User: The target is a HEPN domain-containing protein from Candidatus Gottesmanbacteria bacterium.

Target sequence: MNTYIALSSLAMDLDRVSIGLYRKSYKMADRFAEEALKRRREIDGKKVKPYIVKLLGDMERSLKSADNDRKAEDTLMYSTLFQNAALAIK

Starting nanobody binder, numbered sequentially along the chain: EVQLVESGGGLVQPGGSLRLSCTASGMDGPIYFMGWYRQAPGNQRELAATIASSGTIVYADSVKGRFTISRDKNTVYLQMNSLKPEDTAVYYCHLGLRYRDGGSVQYWGQGTQVTVSS

A model of the two together, with the target as the first chain:
């Protein structure tokens, strides 16, 4: 899997988690959280900067949290950071 | 119309300190995060630090322990200590807004120059 495609797909899944939580569409949020976790497994940590590896772990913990309000805010931030990291790779 | 006004850049010797600030105005939705990216000549723009409205903070590895990000309402600050020549870059304020439909948008400042030179 191309790292750009994997990071961009992850960013899209996390945006959908955030939108789902924001709208209280919890089935949508759960579905895209599952997709985000699958996409995370496709990212080779050797091909990204170390802080991205840490963010991937932090993102996983956030997705498993019961705090939906914090999760909705943080997943949007993670989505943005991963999309910008993807664009830096091309 | 969203505007980002950055300040605090300048010339400083290695080991010195600078404090950047950026004030956002004209938003039509809540701020989701604020932060700083930087771009050195010949390099791609890269993250320095970001702070989410939840309070979650992210630092790039190269600045961790030396830079501190903080936010007061619509103003984000970057306290830069123990500055090194490799910190020389244009620093861009970064703003994320959430709209009421759940969508989001990013904005970038015009940049402020930080030069660390002996």
């Amino acid at each position: 899997m191309n790292t750009y495609i994997a990071l961009s797909s992850l960013a899209m899944d996390l945006d959908r988690v955030s939108i789902g939580l924001y709208r209280k569409s919890y089935k949508m949020a759960d579905r895209f959280a599952e997709e985000a976790l699958k996409r995370r497994r496709e990212i080779d940590g050797k091909k990204v900067k170390p802080y991205i590896v840490k963010l991937l772990g932090d993102m996983e913990r956030s997705l498993k949290s019961a705090d939906n309000d914090r999760k909705a805010e943080d997943t949007l931030m993670y989505s943005t950071l991963f999309q910008n990291a993807a664009l830096a790779i091309k | 119309e969203v505007q980002l006004v950055e300040s605090g850049g300048g010339l400083v010797q290695p080991g010195g300190s600078l404090r950047l600030s950026c004030t956002a105005s004209g938003m039509d939705g809540p701020i989701y995060f604020m932060g700083w990216y930087r771009q050195a000549p010949g390099n791609q723009r890269e993250l320095a630090a970001t702070i989410a409205s939840s309070g979650t903070i992210v630092y790039a590895d190269s600045v961790k322990g030396r830079f501190t990000i903080s936010r007061d309402k619509n103003t984000v600050y970057l306290q830069m200590n123990s500055l090194k020549p490799e910190d020389t870059a244009v620093y861009y304020c970064h703003l994320g807004l959430r709209y009421r439909d759940g969508g989001s948008v990013q904005y970038w400042g015009q940049g402020t120059q930080v030069t660390v030179s002996s």

Model: Every structure and outcome here is computed, and nothing rests on a binding measurement.

User: My colleague expects p.Pro30Ser to make the binder hold the target more poorly than the starting design does. Do the predictions agree?

Model: No, predicted binding is comparable. Neither proline nor serine at this CDR1 position keeps a steady contact with the target. Binder Phe33 and Val58 lose touch with target Met77, and binder Lys64 is no longer near the like charge of target Lys54, with no apparent net effect. The starting design remains the current lead.

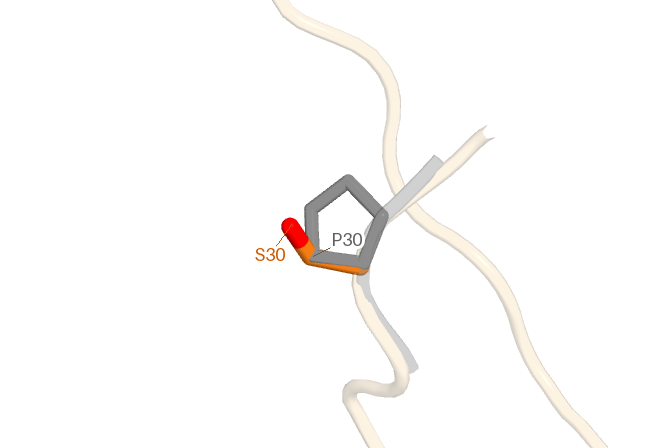
The p.Pro30Ser swap, with the old side chain gray and the new one orange; target residues, blue in these close-ups, are too distant to be drawn here. Throughout, dashed lines are the polar contacts of just the one model drawn; a bond that most other predictions lack is treated as absent in the text.

User: What's the verdict on p.Thr56Asn?

Model: Neutral, with predicted binding about the same. In CDR2, threonine hydrogen bonds to target Arg70 and Asp74 and rests against Met77. Asparagine, also small and polar, does the same, which probably explains the tie. Thr56 stays.

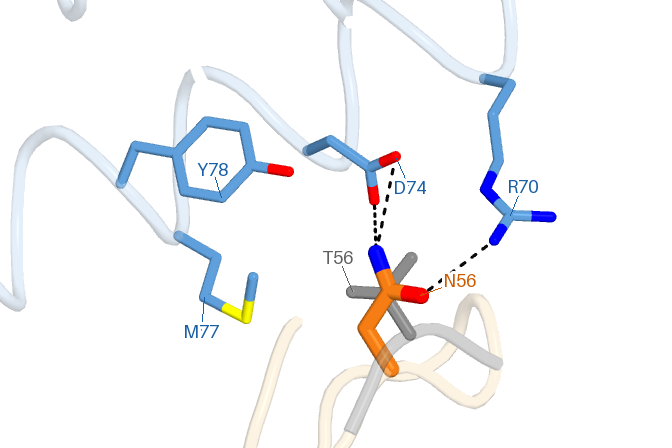
The p.Thr56Asn swap with target Arg70, Asp74, Met77 and Tyr78.

User: Does p.Gln106Ile push the expected affinity up or down?

Model: Up, in the prediction. This CDR3 glutamine lies against target Thr80 and hydrogen bonds to Asn84, and isoleucine keeps only the Thr80 contact. Elsewhere, binder Phe33 reaches target Leu76, binder Arg98 trades Leu76 for Ile19, and the backbone of binder Arg100 bonds to target Tyr22. Binder Lys64 also leaves target Lys54. The gain may come from this resettling as much as from isoleucine itself. The variant becomes the current lead.

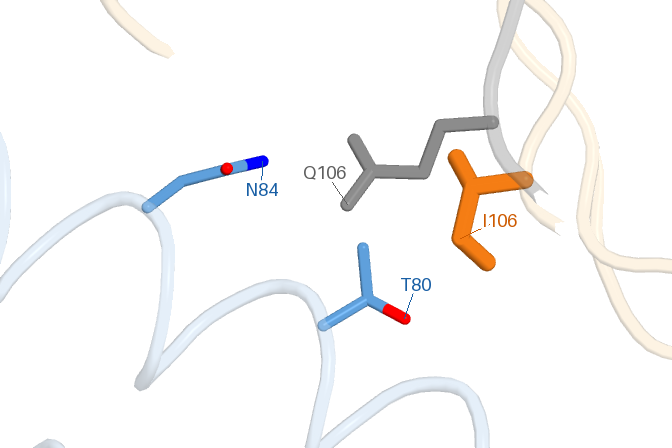
The p.Gln106Ile swap with target Thr80 and Asn84.

User: Label p.Tyr99Leu as a gain, a loss or neutral for predicted binding.

Model: A predicted gain. Tyr99, in CDR3, hydrogen bonds to target Tyr22 through its backbone, whereas leucine only grazes that residue. Losing a bond does not account for an improvement, so the contacts leave this result unexplained. Leu99 joins Ile106 in the current lead.

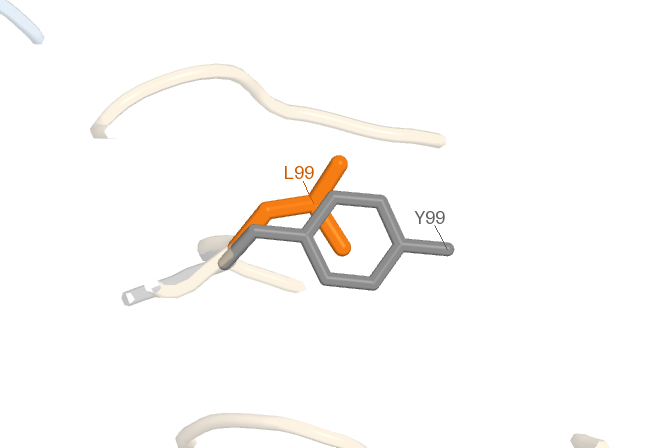
The p.Tyr99Leu swap, with no target residue near enough to draw.

User: Is my colleague right to think that p.Tyr32Leu binds more poorly than the current lead?

Model: Yes, it is predicted to bind more weakly. The CDR1 tyrosine spreads over target Ala72, Glu73 and Leu76, and the shorter leucine misses Ala72. Binder Ser53 now hydrogen bonds to Glu73 instead of leaning on it, and binder Arg98 bonds to the Ala72 backbone while losing target Ile19. The new bonds apparently cannot replace the broad ring, so Tyr32 is kept.

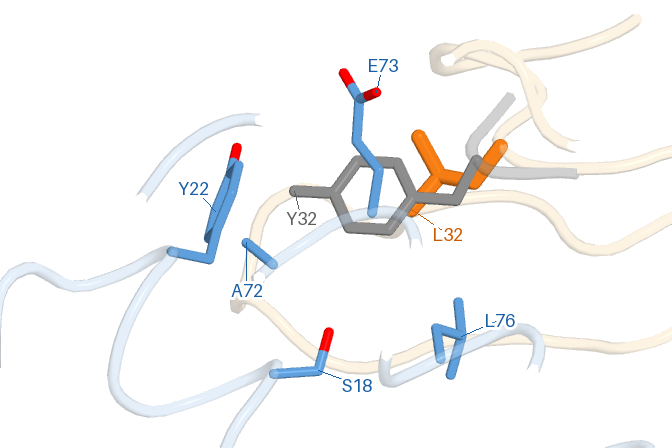
The p.Tyr32Leu swap with target Ser18, Tyr22, Ala72, Glu73 and Leu76.

User: What do the predictions make of p.Phe33His?

Model: It is neutral, with no clear change in modelled binding. Both rings at this CDR1 position cover target Leu76, Met77 and Thr80, and histidine adds a hydrogen bond to Thr80. Binder Ala60 gains target Tyr51, while binder Tyr37 loses Leu81. The extra bond may merely repay the cost of placing a polar ring on a largely nonpolar patch. The swap is not adopted.

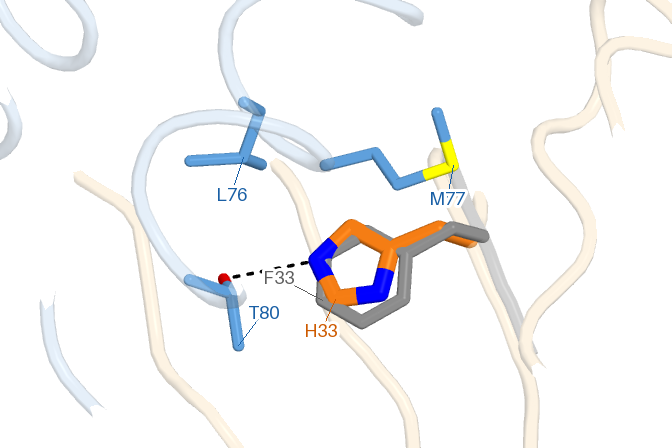
The p.Phe33His swap with target Leu76, Met77 and Thr80.

User: Which way does p.Phe33Leu move the affinity?

Model: Upward, as computed. Leucine gives up target Leu76 and Met77 and keeps Thr80, but the surroundings rearrange. Binder Tyr32 leaves target Ala72 and Glu73 and hydrogen bonds to Thr80. Binder His94 bonds to target Asn84 and binder Val58 meets Tyr51, although binder Tyr37 loses Leu81. A plausible reading is that removing the ring lets neighbouring residues sit better on the target helix. The current lead now carries Leu33, Leu99 and Ile106.

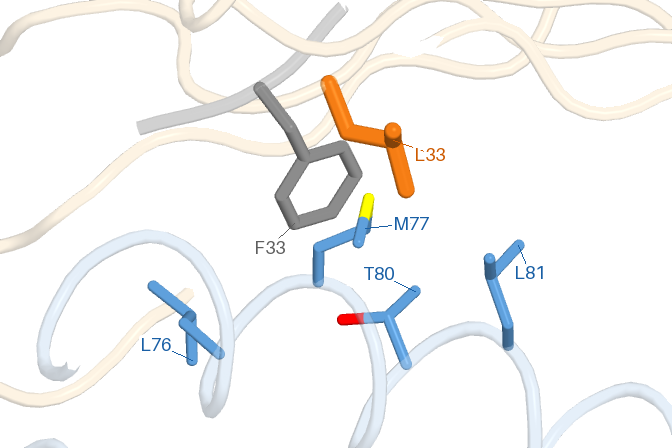
The p.Phe33Leu swap with target Leu76, Met77, Thr80 and Leu81.

User: Would you call p.Ser104Leu a gain, a loss or neutral?

Model: Neutral, by prediction. This CDR3 serine already touches target Leu76, and leucine finds no further partner. Pairing two leucines is chemically reasonable, but the added nonpolar bulk seems to buy nothing here. Ser104 stays.

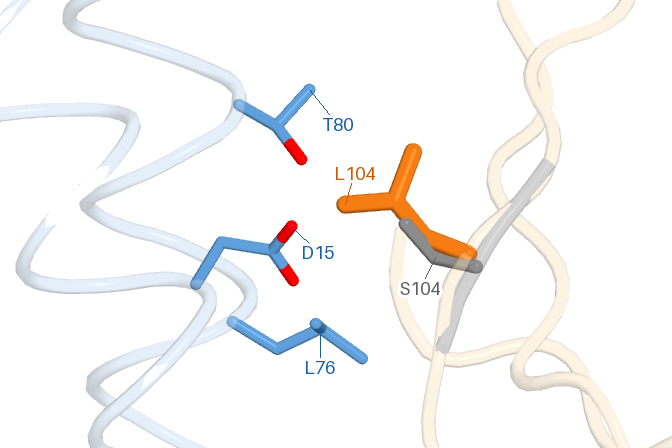
The p.Ser104Leu swap with target Asp15, Leu76 and Thr80.

User: My colleague suspects that p.Leu99Glu weakens binding relative to the current lead. Is that so?

Model: No, the two are expected to bind comparably. Glutamate, like leucine, only brushes target Tyr22. Since a charged side chain does as well as a nonpolar one, the earlier gain probably owes more to removing tyrosine than to adding leucine. Leu99 is retained.

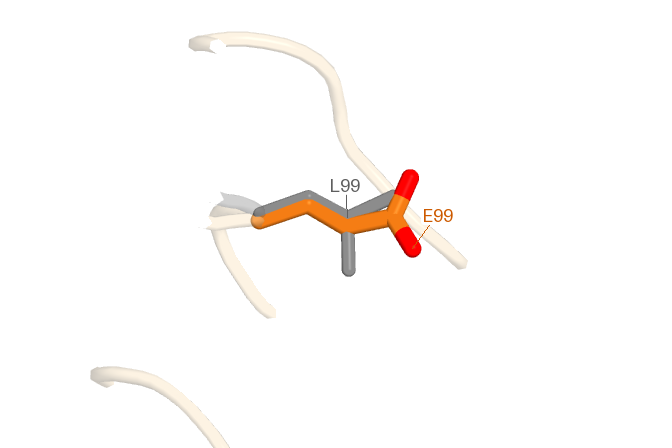
The p.Leu99Glu swap, with no target residue close enough to show.

User: What's the verdict on p.Tyr32Trp?

Model: Unfavourable, with weaker predicted binding. Tryptophan keeps target Leu76 and adds Met77, but loses tyrosine's hydrogen bond to Thr80. Binder Ala52 comes off Met77, while the binder's Ser54 backbone and Thr56 bond to target Glu73 and Arg70, respectively. A larger aromatic surface seems a poor substitute for tyrosine's shape and hydroxyl. The current lead is unchanged.

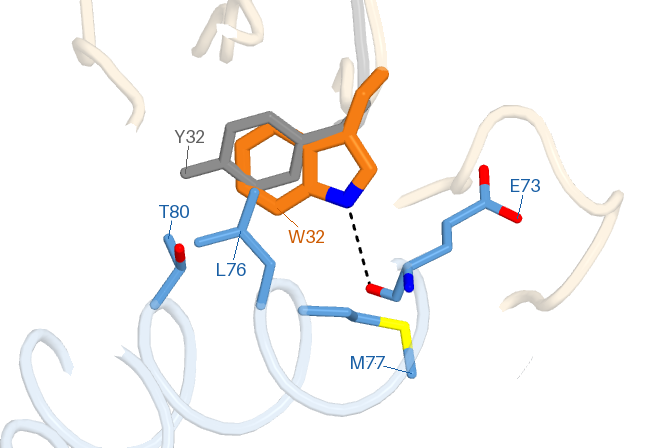
The p.Tyr32Trp swap with target Glu73, Leu76, Met77 and Thr80.

User: With Leu33 now in place, does p.Tyr32Leu send affinity up or down?

Model: Down, and the predicted drop is large. Leucine still touches target Leu76 but cannot hydrogen bond to Thr80. The His94 bond to target Asn84 and the Val58 contact with target Tyr51, both of which arrived with Leu33, also vanish. Binder Leu33 reaches target Met77, and binder Ser54 and Thr56 bond to Asp74 and Arg70, without rescuing the variant. The swap costs more than before, suggesting that the arrangement around Leu33 depends on Tyr32, which stays.

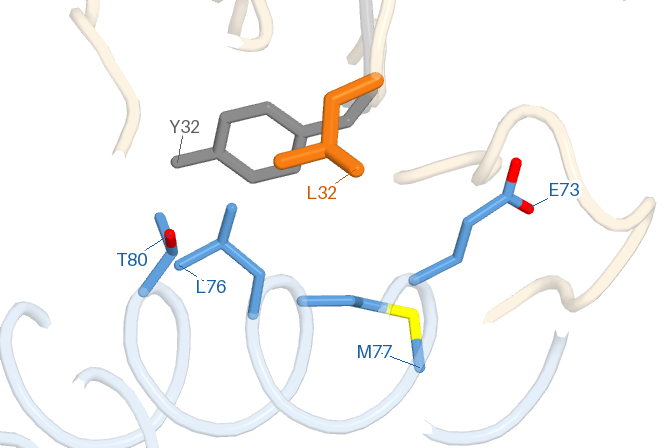
The p.Tyr32Leu swap with target Glu73, Leu76, Met77 and Thr80.

User: Label the reversal p.Ile106Gln as a gain, a loss or neutral.

Model: Neutral for computed binding. Isoleucine by now makes only glancing contact with target Thr80. Glutamine sits against it and regains its bond to Asn84, while binder His94 loses its own bond there and binder Leu33 picks up target Met77. One partner for Asn84 may simply replace another. Ile106 is kept, but its earlier advantage does not show in this background.

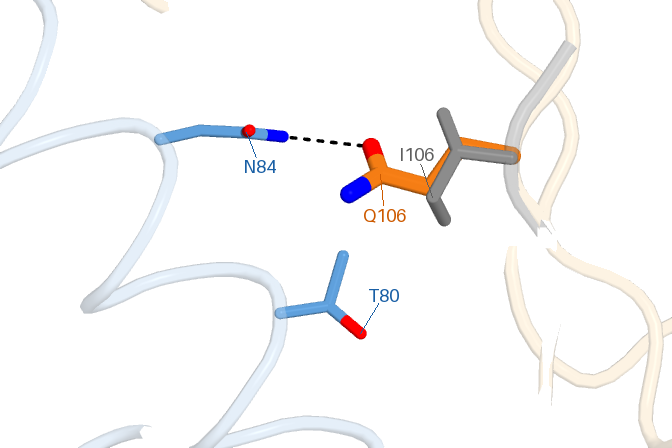
The p.Ile106Gln swap with target Thr80 and Asn84.

User: Is it true, as my colleague thinks, that p.Arg100Tyr binds more poorly than the current lead?

Model: No, modelled binding is similar. Either residue at this CDR3 position just skims target Tyr22, so the target probably senses little of the change from positive charge to aromatic ring. Arg100 remains.

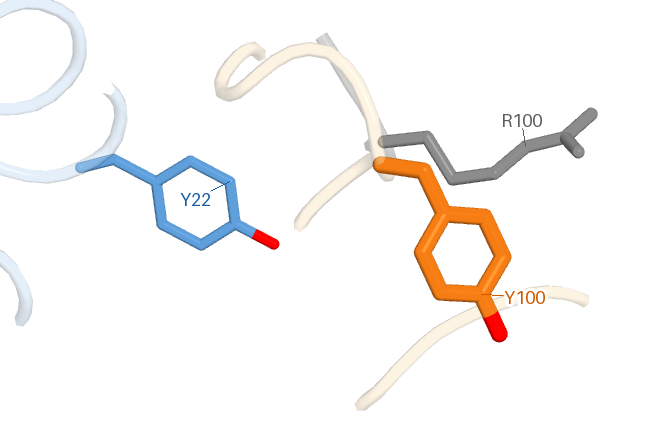
The p.Arg100Tyr swap with target Tyr22.

User: How is p.Tyr59Phe judged?

Model: As neutral, with predicted binding essentially unchanged. The swap removes a hydroxyl from a CDR2 residue that hardly meets target Tyr51 in either form. No bond to the target is at stake, and Tyr59 stays.

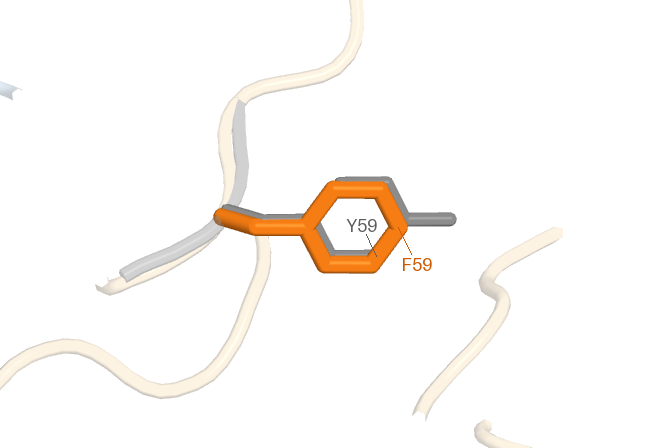
The p.Tyr59Phe swap, with no target residue within drawing range.

User: Does p.Ile106His raise or lower the expected affinity?

Model: Neither, the prediction suggests. Histidine sits more fully against target Thr80 than isoleucine does, but binder His94 loses its bond to Asn84. These changes may offset each other, and Ile106 is retained.

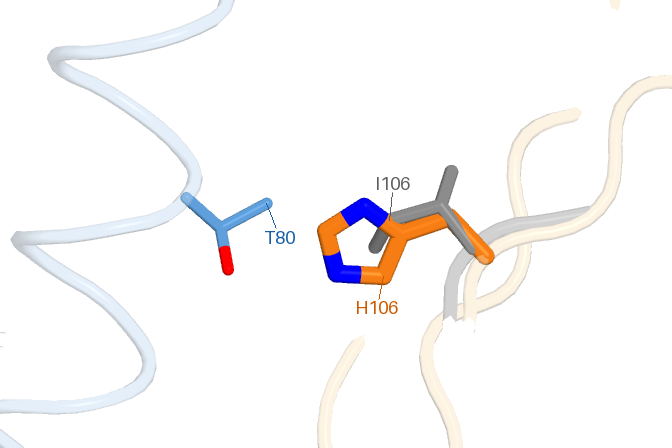
The p.Ile106His swap with target Thr80.

User: Is p.Leu33Tyr a gain, a loss or neutral?

Model: A predicted loss. Where leucine touches only target Thr80, tyrosine covers Leu76, Met77 and Thr80 and hydrogen bonds to the last. Binder Tyr32 loses its own Thr80 bond and returns to target Ala72 and Glu73. Binder Tyr37 replaces Thr50 against target Leu81, and binder Val58 loses Tyr51. This resembles the arrangement with Phe33, supporting the inference that a ring here gains contacts at its neighbours' expense. Leu33 stays.

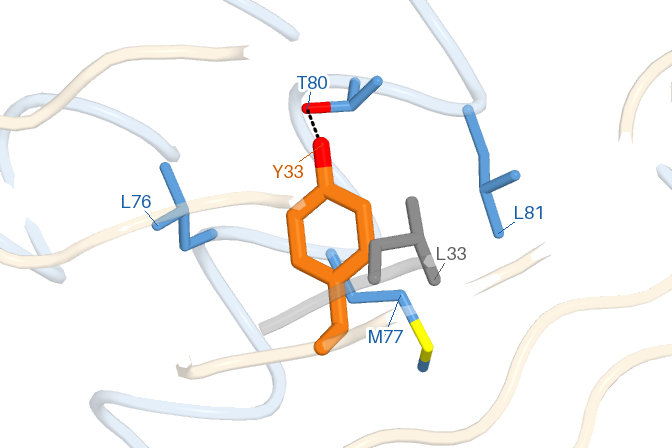
The p.Leu33Tyr swap with target Leu76, Met77, Thr80 and Leu81.

User: My colleague thinks p.Ser53Arg binds more poorly than the current lead. What is your opinion?

Model: Predicted binding is comparable. An arginine in CDR2 could in principle pair with target Glu73, but like serine it makes only marginal contact and forms no salt bridge. A nearby opposite charge is apparently not enough, and the swap is not kept.

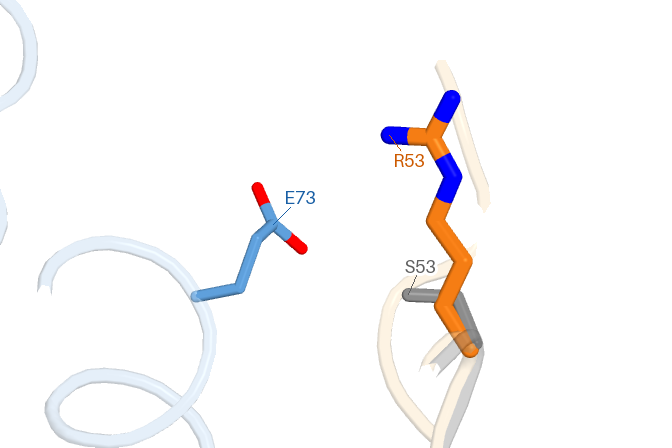
The p.Ser53Arg swap with target Glu73.

User: Which design comes out best overall?

Model: The one combining p.Phe33Leu, p.Tyr99Leu and p.Gln106Ile. It is predicted to bind far better than the starting design, and its interface is modelled with confidence.

Final sequence: EVQLVESGGGLVQPGGSLRLSCTASGMDGPIYLMGWYRQAPGNQRELAATIASSGTIVYADSVKGRFTISRDKNTVYLQMNSLKPEDTAVYYCHLGLRLRDGGSVIYWGQGTQVTVSS

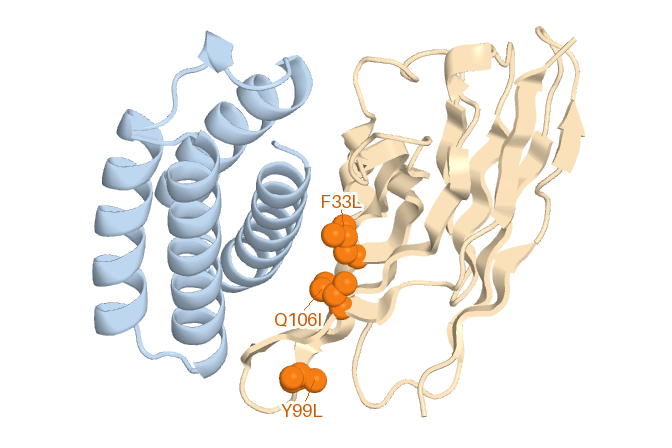
The whole final complex, with the target pale blue, the binder pale orange and the side chains that differ from the start as orange spheres.

User: What does this target want from a binder?

Model: The predictions favor a close fit along the target helix bearing Leu76, Met77, Thr80, Leu81 and Asn84. The clearest preference is for tyrosine at binder position 32, lying against Leu76 and hydrogen bonding to Thr80, with a compact, nonpolar leucine beside it at 33. Small binder residues at 50, 52, 56 and 104 cover the nonpolar side chains of that helix, while binder Tyr37 and His94 supply polar partners for Asn84.

Other contacts surround this patch, though no swap tests them directly. Binder Arg98 forms a salt bridge with target Glu73, bonds to Ser18 and the Ala72 backbone, and rests on Tyr22 and Leu76. Binder Leu47, Val58 and Asp61 gather around target Tyr51, and binder Glu46 pairs with target Lys49.

The predictions argue against leucine or tryptophan at binder position 32, aromatic rings at 33 and tyrosine at 99, where leucine and glutamate serve equally. In the final background, position 106 accepts isoleucine, glutamine or histidine, and the swaps tried at 30, 53, 56, 59, 100 and 104 make little difference. Extra bulk or an extra hydrogen bond is not favored for its own sake, especially where it displaces a well-placed neighbour.